The target is an Immunity protein 35 domain-containing protein from Hyphomicrobiales.

Target sequence: MDVHNAAEAETIFRTKFLSTLKHDFVVLETQEHDFGWVFLYTTRRYVETKDPSTLVPGSGPVVVLRNGDVVPLTTSAPPDMAIAAFEADWRKAQGR

Starting binder: SRYIARFFDGMELHEFEAEIDGDDIVITIDDDTVIEGILDGNTVSYELDGAPYSFDVPLTRINN

The predicted pose of the binder on its target:
């Protein structure tokens, strides 16, 4: 499967990843990279209330690769660091 | 033993107190809300509203 743009990537993120989860999540940010797209997300309730009790811990950045594979990233580091670490590993796998 | 659980959600850092007893971990979000899970390495597995979730969480021990 070839993913050509952010809209296709978001459809894949929603159908392959978010659809497996029970709670209602919203996209906060979408980033394009050489490897694909990254989605930052959280619960709709947290966006509306800012109440920590509405969080679902584990909502780390999620990569959609250009081949349609979905890779969730760690919540243990700031998103920019988690993404940078993924990109470094991806470049090594590509011989770059 | 008592710990601080630190994790990112969206772009925000959150810090909560956690207690670990063997493989069991309880993370306290507020007076009425806790996450009760199983710790395996640095990964917590838990259930919320009947659905399973997991996340990586660094833990810092509280010295007191």
């Amino acid at each position: 499967m070839d993913v050509h743009n952010a809209a296709e990537a978001e459809t894949i993120f929603r159908t392959k990843f978010l659809s497996t989860l029970k709670h209602d999540f919203v996209v906060l940010e979408t980033q394009e990279h050489d490897f694909g797209w990254v989605f930052l997300y959280t619960t709709r309730r947290y966006v509306e209330t800012k109440d920590p009790s509405t969080l679902v811990p584990g909502s780390g950045p999620v990569v959609v690769l250009r081949n349609g594979d979905v890779v969730p990233l760690t919540t243990s580091a700031p998103p920019d660091m988690a993404i940078a670490a993924f990109e470094a590993d991806w470049r090594k796998a590509q011989g770059r | 033993s008592r710990y601080i659980a630190r994790f990112f959600d969206g772009m925000e850092l959150h810090e909560f107190e956690a207690e670990i007893d063997g493989d069991d971990i309880v993370i306290t979000i507020d007076d009425d809300t806790v996450i009760e899970g199983i710790l395996d390495g640095n990964t917590v597995s838990y259930e919320l509203d009947g659905a399973p979730y997991s996340f990586d969480v660094p833990l810092t021990r509280i010295n007191n």

All structures and binding effects here are computed, and only experiments could confirm them.

Trial 1. Binder Phe16, in strand 2, rests against target Pro52. Is F16L better, worse or a tie?

Result: Predicted worse. Leu16 makes no lasting target contact, and binder His14 loses touch with target Tyr46. The position probably prefers a broad aromatic ring. The starting design remains the incumbent, the best so far.

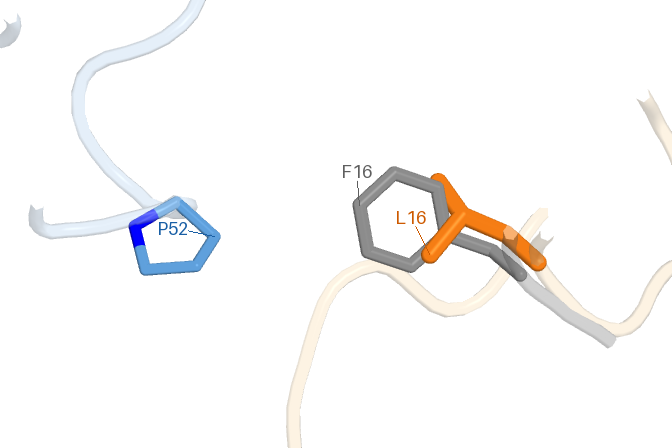
F16L beside target Pro52, with the old side chain gray, the new one orange and target residues blue. Dashes in these pictures mark polar contacts in a single prediction; only those that persist from model to model count as bonds in the text.

Trial 2. Binder Leu48, in strand 5, touches target His23 and Val56. What does L48I do to binding?

Result: Reduced predicted binding, so Leu48 stays. Isoleucine keeps both contacts, but binder Asp49 and Tyr53 lose hydrogen bonds to target His23. Branching next to the backbone may unsettle these neighbours.

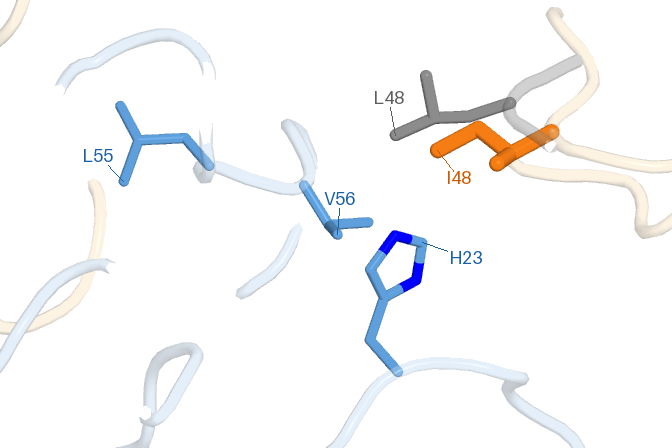
L48I with target His23, Leu55 and Val56.

Trial 3. Binder His14, in strand 2, lies against target Tyr46 and Leu55. Is H14F a help, a hindrance or neither?

Result: A large predicted help, and the new incumbent. Phe14 keeps both partners and reaches target Pro52, while binder Asp9 gains hydrogen bonds to target Gly58 and Ser59. A nonpolar ring likely suits this hydrophobic patch better than polar histidine.

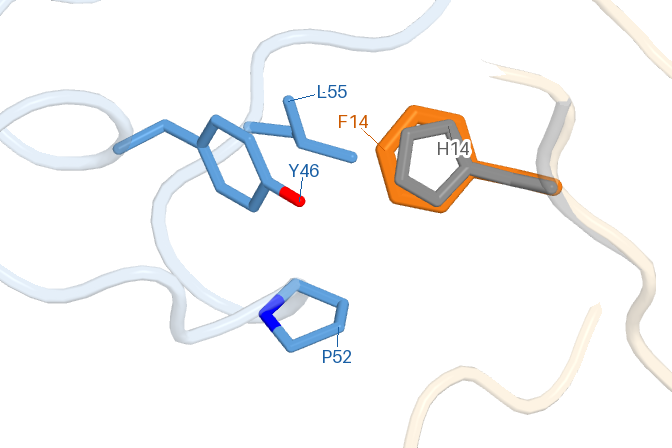
H14F with target Tyr46, Pro52 and Leu55.

Trial 4. Binder Phe8, in strand 1, covers target Thr75 through Pro79, with a backbone hydrogen bond to Thr75; binder Leu48 touches target His23 and Val56. Does F8W+L48K bind more firmly than the incumbent?

Result: Yes, more firmly in the model, and both mutations carry forward. Trp8 keeps the backbone bond and lies over target Ala77, Pro78 and Pro79. Lys48 retains leucine's contacts and adds hydrogen bonds to the backbone of target Ser53 and Leu55. Tryptophan offers the prolines a wider face, and lysine combines a greasy stem with a hydrogen-bonding tip, but neither can be credited separately.

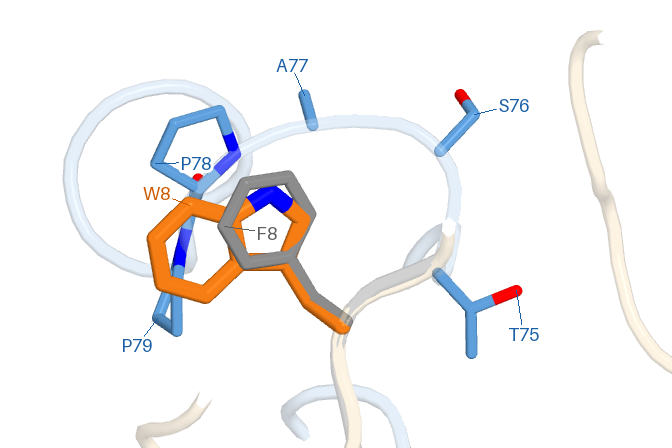
F8W with target Thr75 through Pro79.

Trial 5. Binder Met11, in a loop, contacts target Leu28, Glu29 and Leu40. Is M11G better, worse or a tie?

Result: A predicted tie, so Met11 stays. Gly11 gives up those contacts and only grazes target Pro79. Methionine's packing apparently adds little, or small gains elsewhere offset its loss.

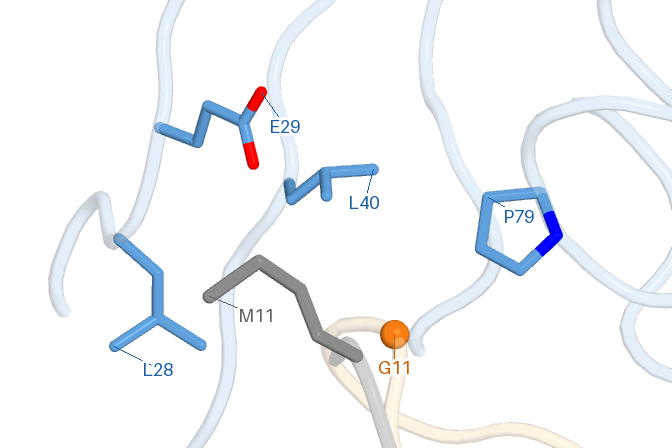
M11G with target Leu28, Glu29, Leu40 and Pro79.

Trial 6. Binder Phe14 touches target Tyr46 and Leu55, while binder Asp30, in strand 3, sits near the like-charged target Asp51. How does F14Y+D30I affect binding?

Result: Greatly reduced predicted binding; neither is kept. Tyr14 retains its contacts and adds a hydrogen bond to target Tyr46, while Ile30 removes the charge repulsion and brushes target Ser53. Both look helpful, so these contacts do not explain the drop. The hydroxyl may fit the hydrophobic patch poorly, but either mutation could be responsible.

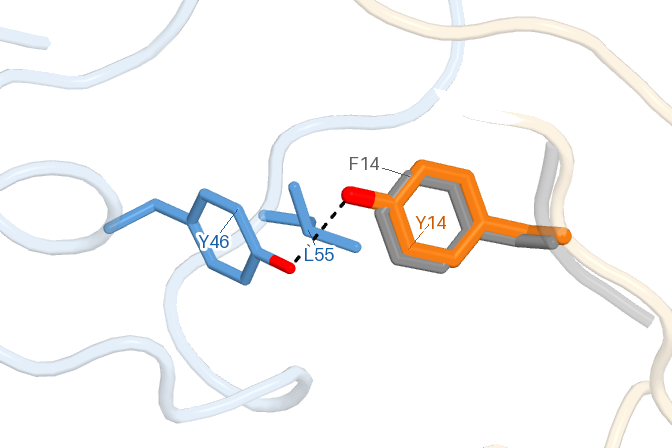
F14Y with target Tyr46 and Leu55.

Trial 7. Binder Phe7, in strand 1, leans on target Pro57. Does F7L help, hinder or do neither?

Result: A large predicted hindrance, so Phe7 stays. Leu7 still reaches Pro57, but binder Asp9 loses a hydrogen bond to target Ser59. A flat aromatic face probably fits proline better, and may also brace the binder's fold.

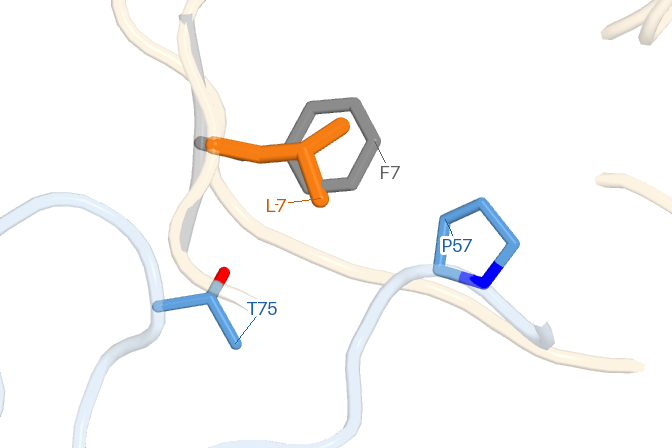
F7L with target Pro57 and Thr75.

Trial 8. Binder Glu12, in strand 2, touches and hydrogen-bonds to target Tyr46 and forms a salt bridge with target Lys50. Binder Ile29, in strand 3, meets target Pro52. Does E12W+I29V tighten binding?

Result: No, predicted binding is about as firm, and the incumbent stands. Trp12 trades the polar bonds for packing against target Leu28 and Tyr46, and Val29 still meets Pro52. Those bonds may be dispensable, though the two mutations could mask each other.

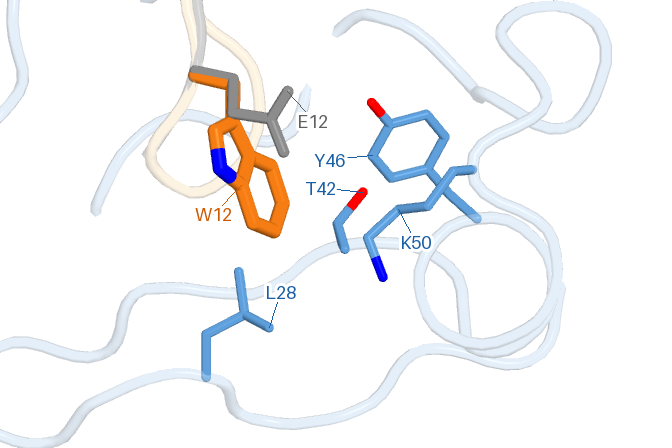
E12W with target Leu28, Thr42, Tyr46 and Lys50.

Trial 9. Binder Pro58, in strand 6, touches target Ser76. Is P58K better, worse or a tie?

Result: Predicted better, and Lys58 joins the incumbent. It still touches Ser76, now joined by binder Asp56. Binder Phe55 reaches target Thr75, and binder Gly10 forms a backbone hydrogen bond with target Tyr41, though both also appeared in the preceding tie. Removing proline's rigid ring may let the strand settle against the target.

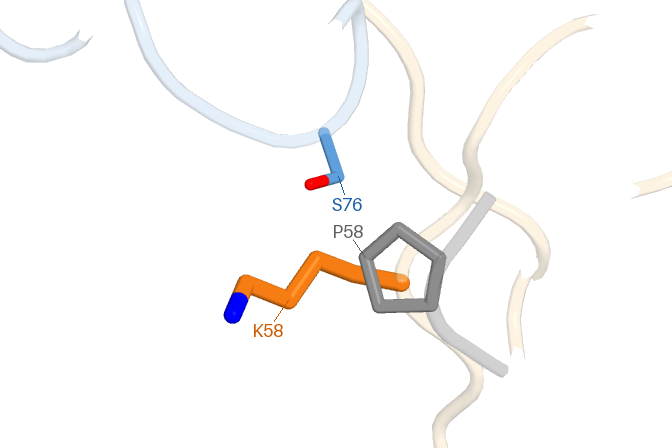
P58K with target Ser76.

Trial 10. Binder Thr33, in strand 4, rests on target Ser53. What does T33S mean for binding?

Result: Essentially unaltered predicted binding; Thr33 stays. Without the methyl group, Ser33 only skims target Ser53, suggesting that this contact contributes little.

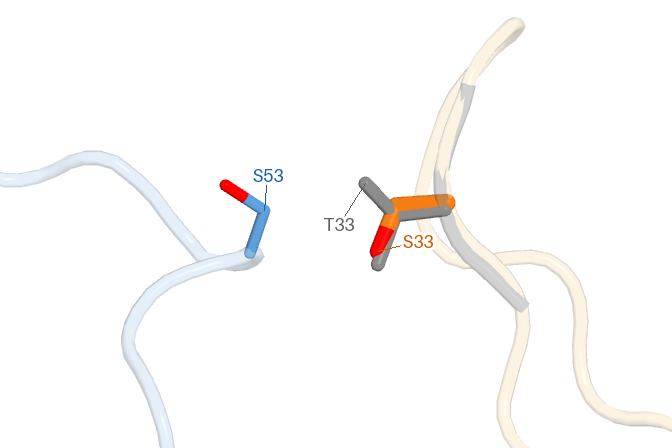
T33S with target Ser53.

Trial 11. Binder Met11 still contacts target Leu28, Glu29 and Leu40. Is M11P a help, a hindrance or neither?

Result: Neither, by prediction, and it is not adopted. Pro11 keeps only Leu28, and binder Glu12 loses its salt bridge. With flexible glycine and rigid proline both tolerated, this loop position seems undemanding.

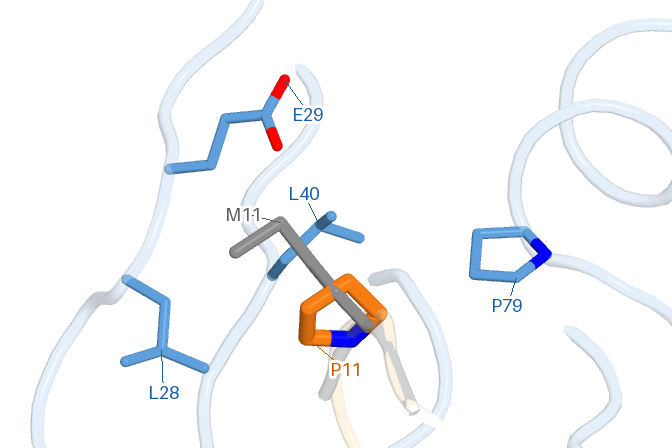
M11P with target Leu28, Glu29, Leu40 and Pro79.

Trial 12. Binder Glu12 bonds to target Tyr46 and Lys50. Does E12Y hold the target more firmly?

Result: No, about as firmly in the model, so Glu12 stays. Tyr12 lies against target Tyr46 with neither hydrogen bond nor salt bridge. A negative charge appears unnecessary here, perhaps because water competes for such bonds.

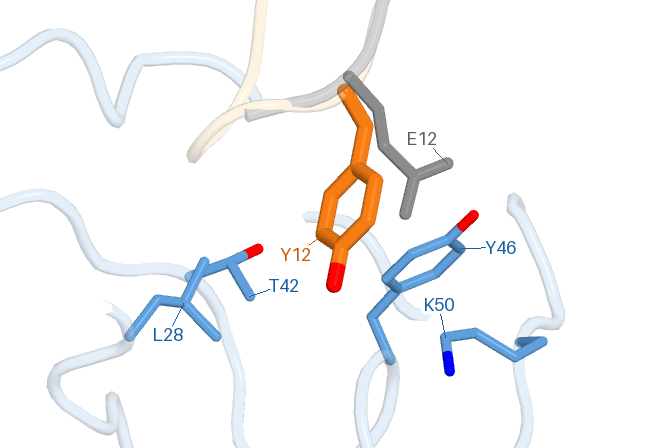
E12Y with target Leu28, Thr42, Tyr46 and Lys50.

Trial 13. The binder's own Tyr46, in strand 5, lies against target Pro57 and hydrogen-bonds to its backbone. Is Y46R better, worse or a tie?

Result: Predicted far worse, and discarded. Arg46 scarcely reaches Pro57, and binder Lys48 loses its hydrogen bonds to target Ser53 and Leu55. Tyrosine likely supplies both a ring for packing and a well-placed hydroxyl, which flexible, charged arginine cannot replace.

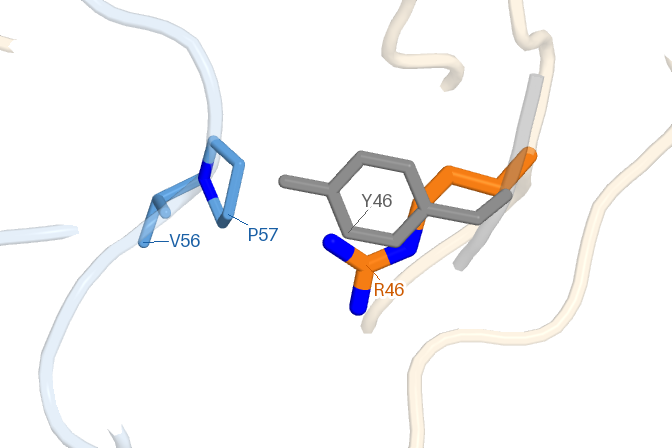
Y46R with target Val56 and Pro57.

Trial 14. Binder Gly10, in a loop, makes backbone hydrogen bonds with target Tyr41 and Ser59; binder Phe16 touches target Pro52. How does G10A+F16Y affect binding?

Result: Predicted binding hardly changes, and the incumbent stands. Ala10 exchanges those bonds for contact with target Thr42 and Tyr46. Tyr16 only grazes Pro52, which binder Phe14 now reaches. Keeping a ring at 16 may matter more than that particular contact, although the paired mutations could offset each other.

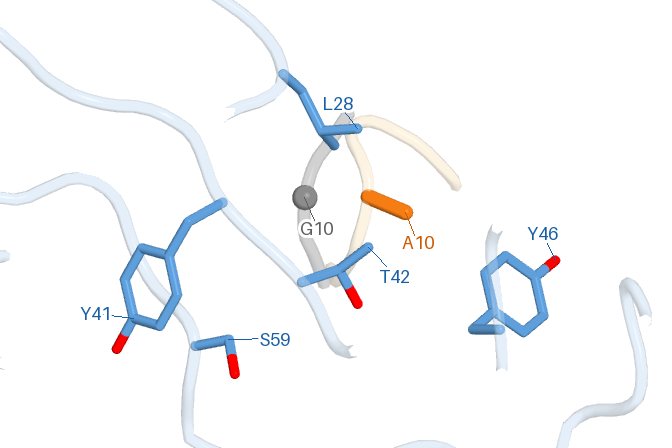
G10A with target Leu28, Tyr41, Thr42, Tyr46 and Ser59.

Trial 15. Binder Glu12 reaches both Tyr46 and Lys50 of the target. Does E12D help, hinder or do neither?

Result: Neither, as modelled, so Glu12 remains. The shorter Asp12 keeps the hydrogen bond to target Tyr46 but loses the packing and the salt bridge, further suggesting that the bridge is optional.

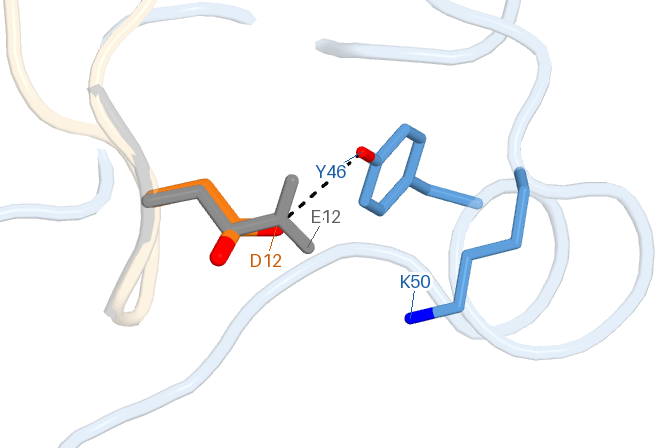
E12D with target Tyr46 and Lys50.

Trial 16. Binder Ser54, in strand 6, has only glancing contact with target Pro57 and Gly58. Does S54Y give a firmer hold?

Result: No, the predicted hold is much the same, and Ser54 stays. Tyr54 engages the target no further, probably because the side chain points away from it.

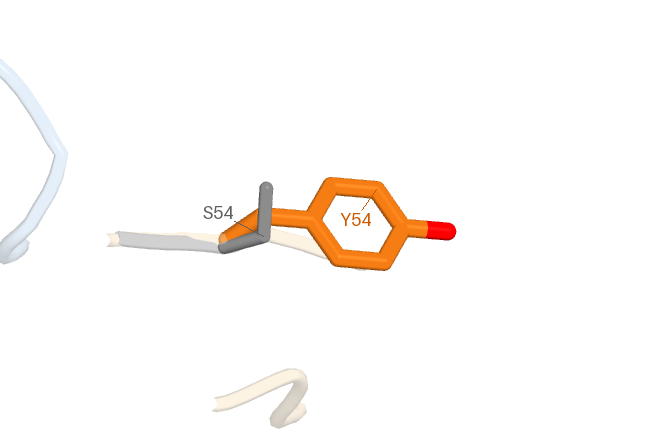
S54Y, with no target residue close enough to be drawn.

Trial 17. Binder Phe16 sits against target Pro52. Is F16I better, worse or a tie?

Result: Predicted far worse, so Phe16 stays. Ile16 has no stable target contact, binder Trp8 slips off target Ala77 and Pro78, and binder Asp9 loses its hydrogen bond to target Thr42. These distant losses suggest that the ring helps seat the whole binder, a role neither leucine nor isoleucine seems to fill.

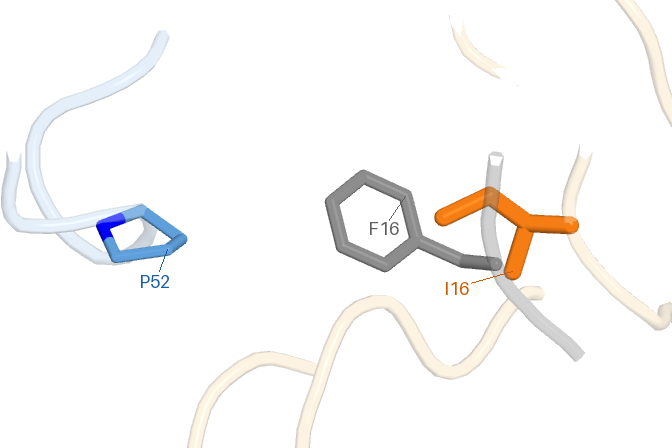
F16I with target Pro52.

Trial 18. In binder strand 6, Phe55 contacts target Pro57 and Thr75, while Val57 brushes target Ser76. What does F55S+V57N do to binding?

Result: About unaltered predicted binding; neither is kept. Ser55 still touches Pro57, leaves Thr75 and hydrogen-bonds to the backbone of target Gly58. Asn57 remains marginal. The new bond may make up for lost packing, but the mutations were not tested separately.

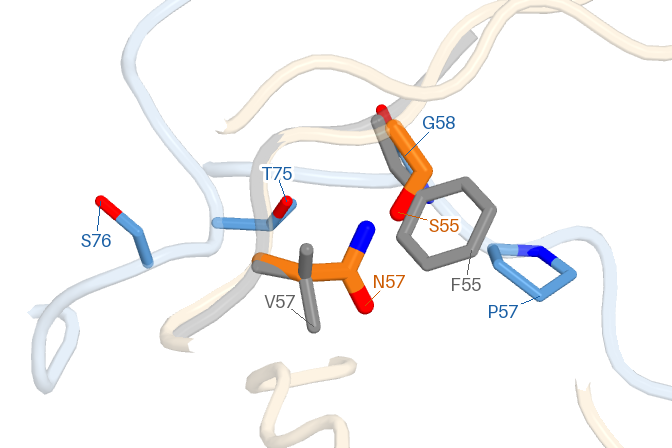
F55S+V57N with target Pro57, Gly58, Thr75 and Ser76.

The best design overall comes from trial 9 and carries F8W+H14F+L48K+P58K. It is predicted to bind far better than the start, with a confidently modelled interface.

Final binder: SRYIARFWDGMELFEFEAEIDGDDIVITIDDDTVIEGILDGNTVSYEKDGAPYSFDVKLTRINN

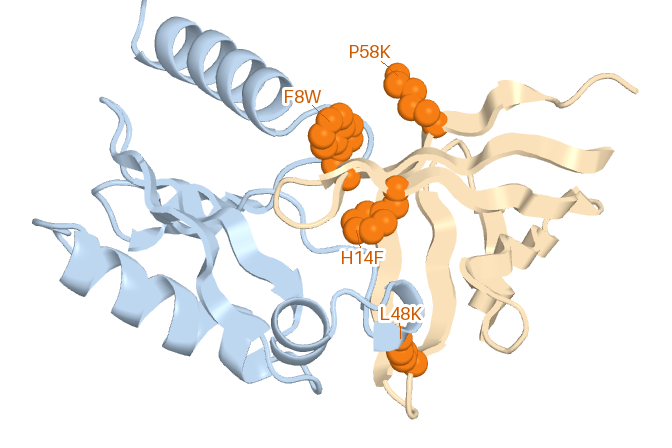
The final complex, with the target pale blue, the binder pale orange and side chains that differ from the start as orange spheres.

For this target, the predictions favor aromatic rings around its exposed prolines and the neighbouring hydrophobic surface. Binder Phe7 and Tyr46 flank target Pro57, with the tyrosine also bonding to its backbone. Binder Phe14 covers target Tyr46 and Leu55, and binder Phe16 meets target Pro52. They also favor the pairing of binder Trp8, over target Ala77 to Pro79, with binder Lys48, which reaches the backbone of target Ser53 and Leu55. Lysine is preferred to proline at binder position 58. Binder Asp49 and Tyr53 hold target Lys22 and His23, though neither was mutated.

The predictions disfavor leucine at binder position 7, leucine or isoleucine at 16, arginine at 46, isoleucine at 48, and the combination F14Y+D30I. Binder positions 11, 12, 33 and 54 tolerate the substitutions tried without gaining from them. An added hydrogen bond or a relieved charge repulsion does not guarantee better predicted binding; keeping the key aromatic rings seated appears to matter more.